Substitutions in a minibinder against a ParE-like toxin

The target is a bacterial ParE-like toxin domain-containing protein.

Target sequence: MKIRRSASFFKDYKNLPAQIQIRADKQLLSLVENPKHPSLRIKKLRGTDIFEIRVTQGYRLTFKIEKEFLILRRIGTHDLLKQEGRR

Starting binder sequence: MSKAERDFNKLTSDAVKELEKLGDKYEKTKDEKAFLKSFEKLRKKVIRKLKKLAKKFKDDKGIKFVKKEGARFPPRLILRAKLDLNIEPED

Structure prediction before any mutation:
Amino acid sequence: MKIRRSASFFKDYKNLPAQIQIRADKQLLSLVENPKHPSLRIKKLRGTDIFEIRVTQGYRLTFKIEKEFLILRRIGTHDLLKQEGRR
Amino acid sequence: MSKAERDFNKLTSDAVKELEKLGDKYEKTKDEKAFLKSFEKLRKKVIRKLKKLAKKFKDDKGIKFVKKEGARFPPRLILRAKLDLNIEPED
């Protein structure tokens, strides 16, 4: 499965604290290699085609799947990503 | 933190900073070939340095951590480069 990112994800990522960027990189590698890895705590946001994974206790990352692509959507705090579940 | 772990953390931090500079340059130029050429040089350098570090610190108490995290770092760097360019860099 190929991985892509939205412009919003790129901007979100660049604004993260460096330690969160490192953790995000590790979680993304796990997602690509083994999406069932328990540390990911992957879930589908109710009523959407959007998936969420845990980056840290306070940070989350969202993505969707289109054909052979995993499209990274947003990364940020829990409050930032509340909007994803409403849309 | 052992000396091996400290040297590993500096090596990987420096590599990420270098990749960030490559990404910033790509954002200005959109020169994909230049980015990929520079990234390949960075990737080879990182792999070479990780091998040297593992040899240098083979008896260090942190060597198991360094070897485990070192095996995961080059793929992590490749993934980050793919995301910077939204493309597939060569392995």

The structures and binding outcomes described here are all computed predictions, with no experimental measurements behind them.

The first trial is L83Q, and the predicted affinity declines sharply. In the starting design, L83 on the binder's third helix rests against target I3, R5 and L72, and its backbone hydrogen-bonds to R5. The variant cannot be placed reliably on the target. Glutamine would bring a polar amide into a largely greasy contact, which is the likely problem.

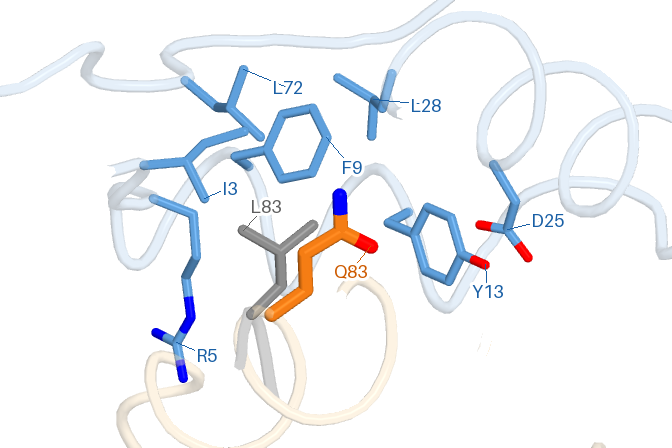
L83Q is laid onto the earlier pose near target I3, R5 and L72, with the old side chain gray, the new one orange and target residues blue. Only one of the repeated predictions is pictured each time, with dashes for its possible hydrogen bonds; the text follows the consensus of the predictions, so the two can differ.

The R72S variant is dropped, as it is predicted to bind worse than the start. Binder R72, also on helix 3, only grazes target L29 and E33. With serine there is no dependable model of the complex, and such marginal contacts do not explain the loss.

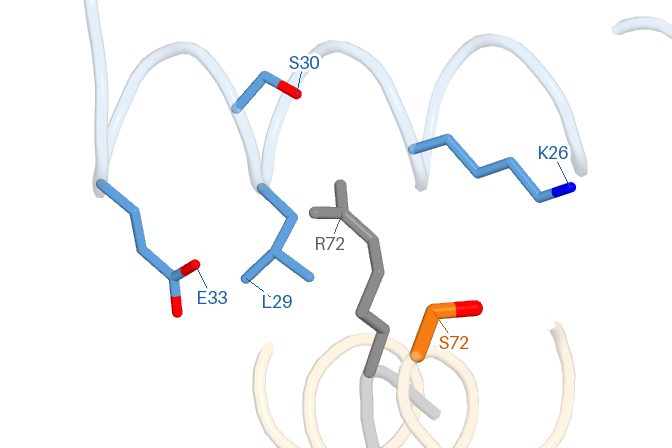
R72S is shown with target K26, L29, S30 and E33.

Relative to the start, still the current lead, D24Y is expected to bind worse. D24 on binder helix 1 forms a salt bridge with target K14. A neutral tyrosine cannot keep that charge pair, which may account for the decline, though the variant's position on the target is uncertain.

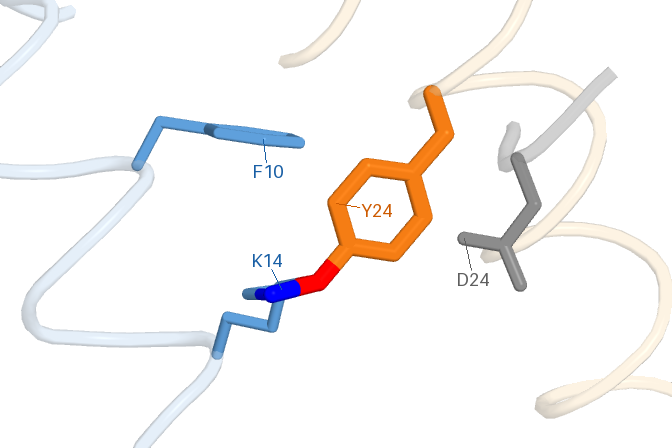
D24Y is shown with target F10 and K14.

For R72L+R80Y, the computed affinity falls steeply. R80 on binder helix 3 lies against target Y13, hydrogen-bonds to it and forms a salt bridge with target D25. Tyrosine has no positive charge to offer that aspartate. This makes R80Y the natural suspect, but the substitutions come together and give no trustworthy pose, so their effects cannot be separated.

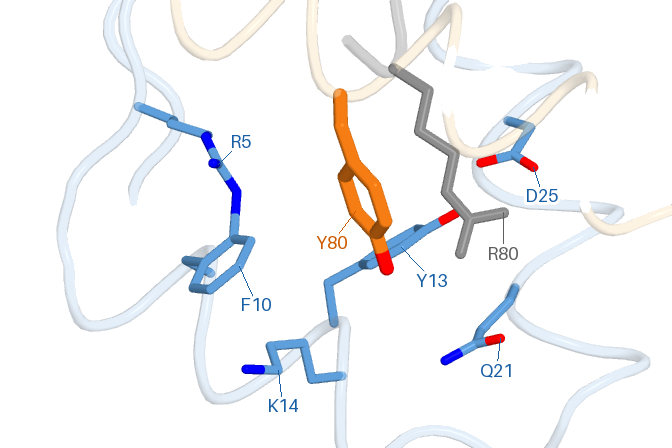
R80Y is shown among target residues including Y13, Q21 and D25.

Y26F+R72E is set aside, with weaker predicted binding. Binder Y26, on helix 1, has no lasting contact with the target, and phenylalanine merely removes its hydroxyl. R72E reverses a charge near target E33 and could introduce repulsion. That remains a guess, since the complex is poorly defined and neither substitution is tested alone.

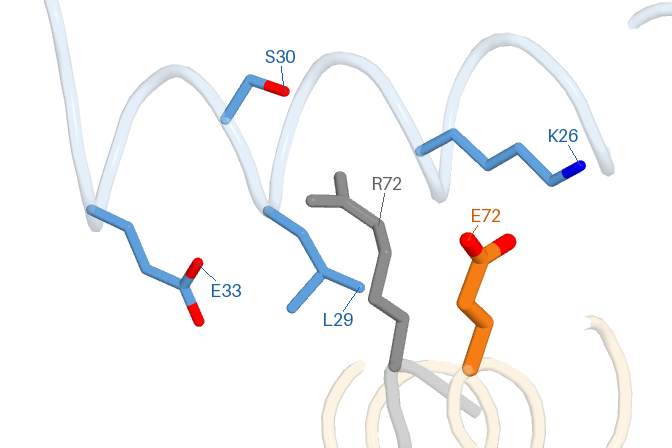
R72E is shown with target K26, L29, S30 and E33.

Against the current lead, I87K is expected to bind worse. Binder I87 sits in the loop after helix 3 and makes no consistent contact with the target. The lysine variant finds no convincing placement, so the contacts offer no explanation. The starting design stays in the lead.

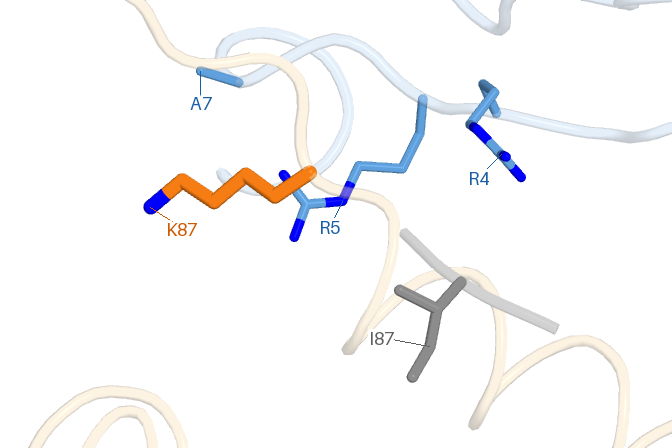
I87K is laid onto the earlier pose beside target R4, R5 and A7.

For D84I+I87K, the predicted affinity improves greatly, and this variant becomes the current lead. At the end of binder helix 3, I84 keeps the backbone hydrogen bond that aspartate made to target R5 and adds packing against target F10, while binder K87 lies along R5. Further back on the helix, R76 gains a salt bridge with target D25 and contact with I22, and is no longer close to the like charge of target K26. Since I87K alone does worse, D84I makes the difference in this pair, plausibly because a hydrocarbon side chain suits the phenyl ring better than a carboxylate does. Whether isoleucine needs the lysine alongside it is untested.

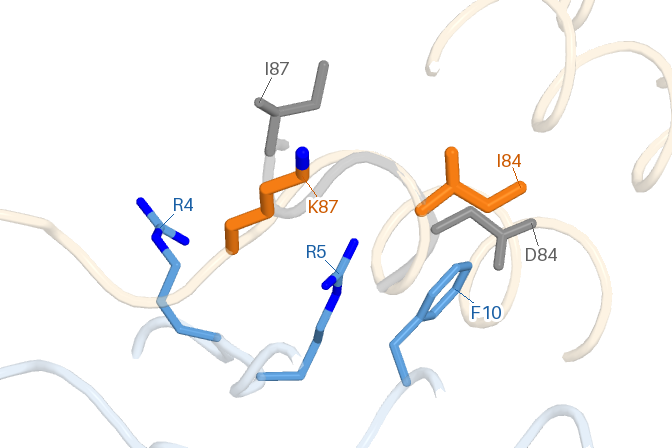
D84I and I87K are shown with target R4, R5 and F10.

The N86W+P89M variant is dropped because its modelled binding is weaker. In the binder's loop, N86 touches target R4 and pairs backbone to backbone with R5, while P89 meets target R4 and F69. Tryptophan instead reaches target I3, R5, V32 and L72, and methionine contacts R4 and I71. The backbone pairing with R5 moves from binder positions 86 and 88 to 87 and 89, and binder E69 loses its salt bridge with target K26. The loop seems to slip in register, which may cost more than the bulkier side chains return.

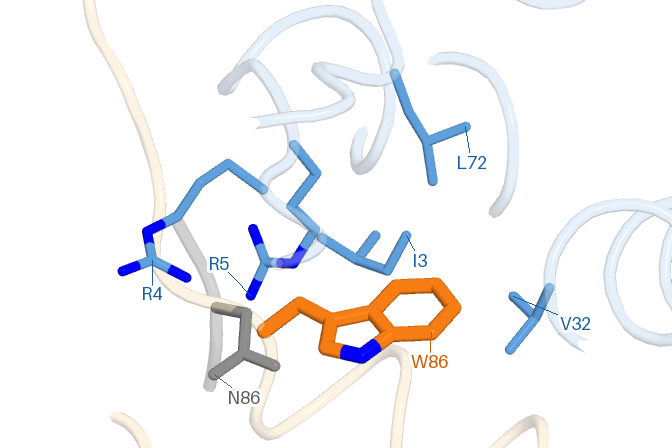
N86W is shown with target I3, R4, R5, V32 and L72.

Compared with the current lead, K87D is predicted to bind worse. The binder's lysine lies against target R5, whereas aspartate only brushes R4, although binder E88 picks up contact with R4. An acid might look attractive beside these target arginines, but the reach of the lysine's long aliphatic stem apparently matters more here.

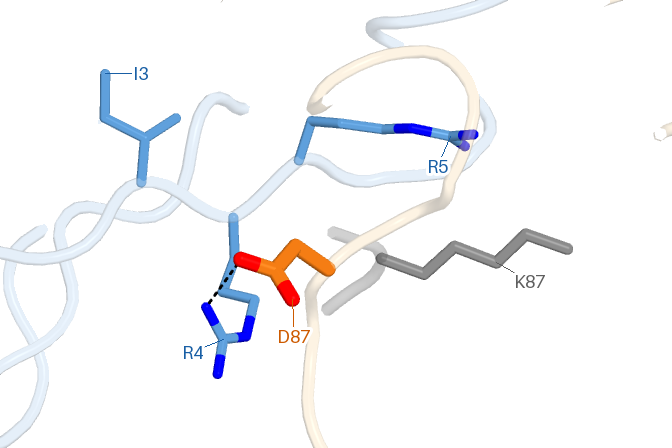
K87D is shown with target I3, R4 and R5.

With R76V, the computed affinity drops a long way. From binder helix 3, R76 stretches across I22, D25, K26 and L29 of a target helix and pairs its charge with D25. Valine retains only a packing contact with D25. Binder R72 gains contact with target L29 and a salt bridge with E33, but that evidently cannot replace the lost reach and charge.

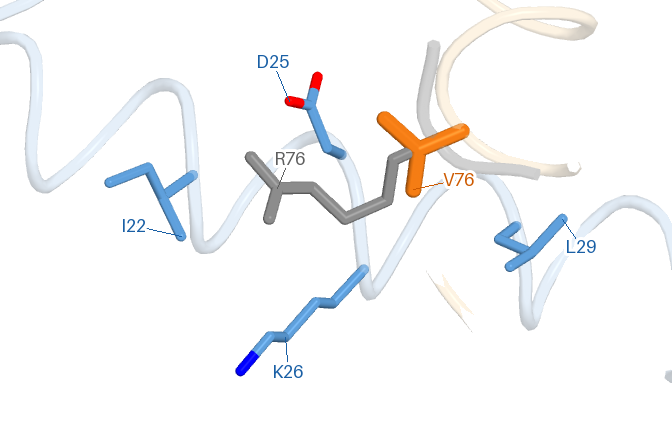
R76V is shown with target I22, D25, K26 and L29.

I78A is not kept, as it is expected to bind less well. Neither isoleucine nor alanine at this position of binder helix 3 holds a contact with the target. Even so, binder R76 loses target I22 and its salt bridge with D25, and binder L79 trades target D25 for I3. The effect looks indirect, with I78 perhaps bracing the helix so that its neighbours meet the target properly.

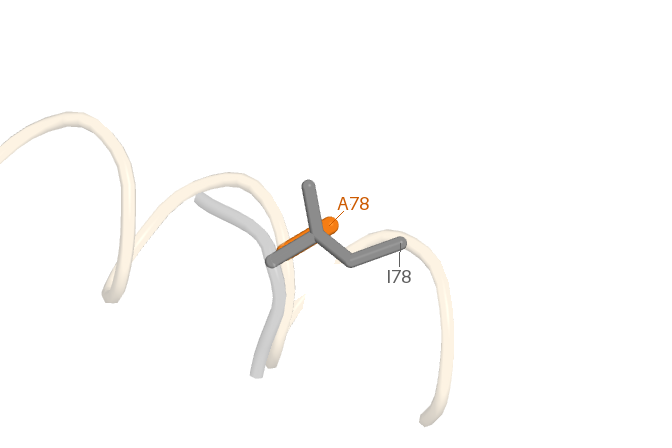
I78A is shown with no target residue near enough to draw.

Relative to the current lead, R72S is predicted to bind better, and it is carried forward. In this background, binder R72 presses against target K26, putting positive charges side by side. Serine hardly reaches K26, which presumably relieves the repulsion, and binder L83 gains contact with target F10. The same substitution does worse in the starting design, where R72 has no such encounter with K26, so its value seems to depend on how the helix is seated.

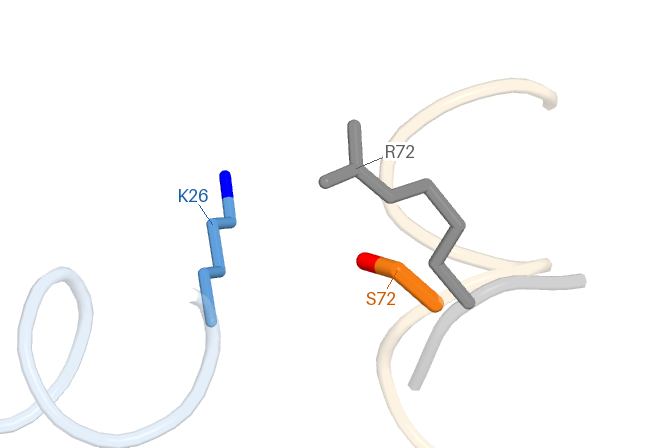
R72S is shown beside target K26.

For R76L, the modelled affinity declines severely. Leucine preserves more of the packing than valine does, touching target D25, K26 and L29, but it too misses I22 and cannot form the salt bridge. Binder L83 also comes away from target F9 and F10. Taken together, the valine and leucine results suggest that hydrophobic contact cannot stand in for arginine's length and charge.

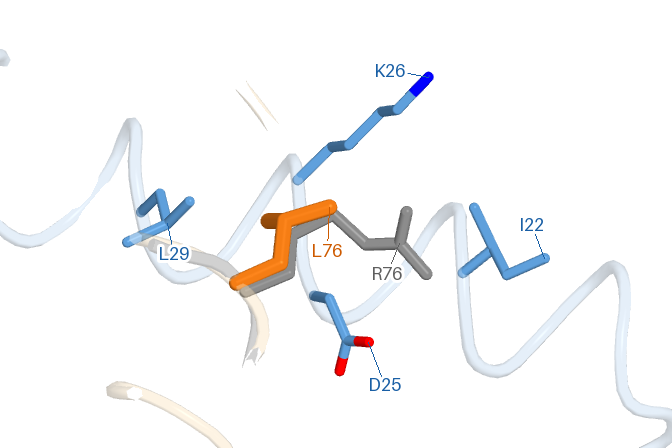
R76L is shown with target I22, D25, K26 and L29.

I84T+K87Y is discarded, with much weaker predicted binding. Tyrosine at binder position 87 still lies against target R5. Threonine at 84, however, loses both the packing with target F10 and the backbone hydrogen bond to R5, and binder L83 loses F10 as well. The contacts point toward the smaller, more polar threonine, although a contribution from the tyrosine cannot be excluded.

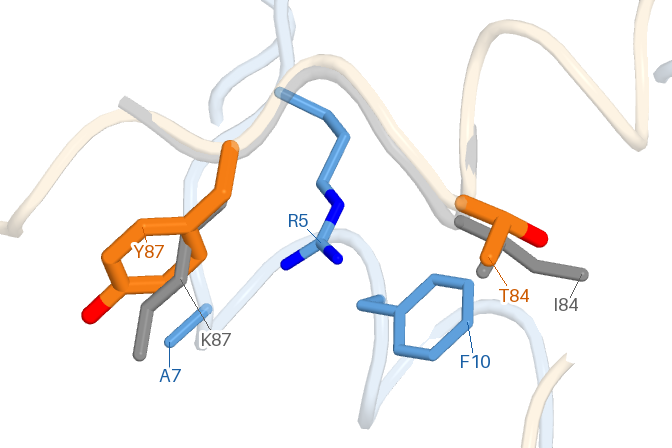
I84T and K87Y are shown with target R5, A7 and F10.

Next to the current lead, I84L is expected to bind worse. Leucine still reaches target F10, but the backbone hydrogen bond to R5 disappears, and the binder's neighbouring L83 loses target F9, F10 and Y13. Hydrophobicity alone therefore seems insufficient. Isoleucine's particular shape, branched close to the backbone, may be what seats this end of the helix.

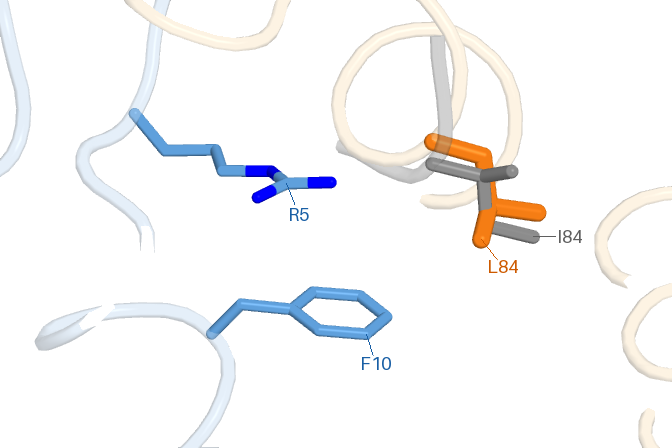
I84L is shown with target R5 and F10.

For E88D, the predicted affinity improves, making this the current lead. In the binder's loop, E88 pairs with the backbone of target R5 and touches I71, but sits near the like charge of target E66. Aspartate, a methylene shorter, keeps the pairing and the I71 contact, avoids E66, and settles against target R4 in a salt bridge. Binder D91 also gains contact with target S6 and a hydrogen bond to the backbone of A7. The likely benefit is better placement of the same charge.

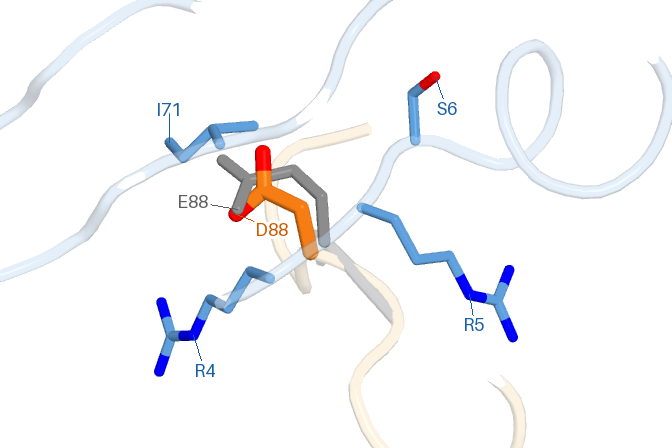
E88D is shown with target R4, R5, S6 and I71.

The L83R variant is dropped, since it is computed to bind far worse. In the current lead, binder L83 nestles among target R5, F9, F10 and Y13, with its backbone hydrogen-bonded to R5. Arginine, like glutamine earlier, yields no reliable bound structure. It would put a positive charge in a mostly nonpolar site next to a target arginine, and both results suggest that polar groups fit poorly here.

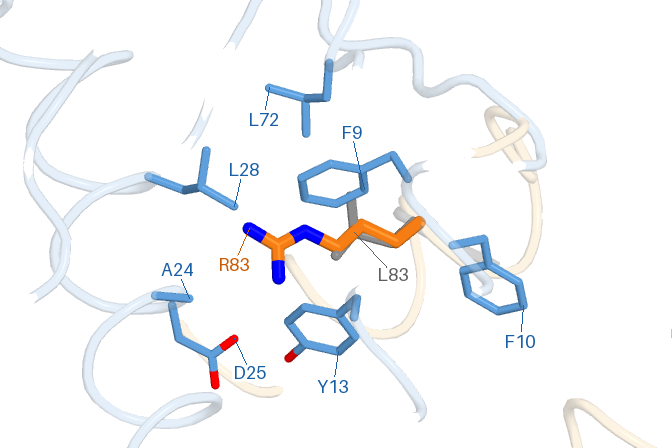
L83R is laid onto the earlier pose among target residues including F9, F10, Y13 and L28.

Relative to the current lead, R80L+P89D is predicted to bind much worse. Leucine at binder position 80 touches target Y13 and D25 but cannot make arginine's hydrogen bond or salt bridge to them. Aspartate at 89 gives up proline's contact with target R4, and binder R76 also loses its salt bridge with D25. New contacts from binder V16, E20 and E27 to target Y13, K14 and R5, respectively, do not compensate. Leaving D25 without these charged partners is a plausible cause, though neither substitution is isolated.

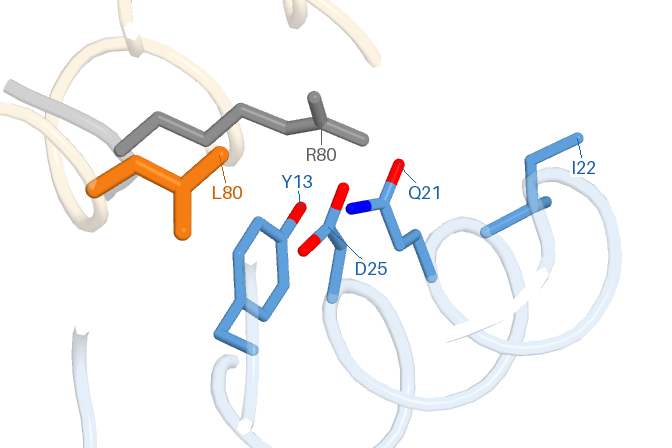
R80L is shown with target Y13, Q21, I22 and D25.

The best design overall is R72S+D84I+I87K+E88D, which is predicted to bind far better than the start and has a confidently modelled interface.

Final binder sequence: MSKAERDFNKLTSDAVKELEKLGDKYEKTKDEKAFLKSFEKLRKKVIRKLKKLAKKFKDDKGIKFVKKEGASFPPRLILRAKLILNKDPED

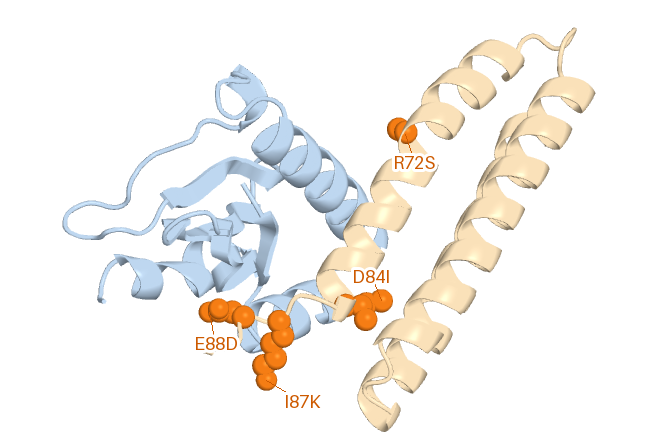
The final complex is shown with the target pale blue, the binder pale orange and the side chains that differ from the start as orange spheres.

The predictions favor a binder that lays helix 3 against the target's helices and runs the following loop along the target strand containing I3, R4 and R5. On the binder's helix, they favor leucine at 83 against target F9, F10 and Y13, and isoleucine at 84 against F10, with binder P75 and L79 covering target L29. Arginines at binder positions 76 and 80 pair with target D25. The evidence is firmer for 76, since 80 is only changed in combination. Once the helix is seated this way, a small neutral serine at 72 is preferred to arginine beside target K26, which pairs with binder E69.

In the binder's loop, the predictions favor keeping the backbone of 86 and 88 paired with target R5, with a long side chain such as lysine at 87 and a short acid at 88 for target R4. They argue against polar residues at binder positions 83 and 84, even a swap to leucine at 84, and aliphatic replacements for R76. They also discourage bulky loop substitutions that shift the backbone pairing, and trimming I78, which appears to support the interface without being part of it.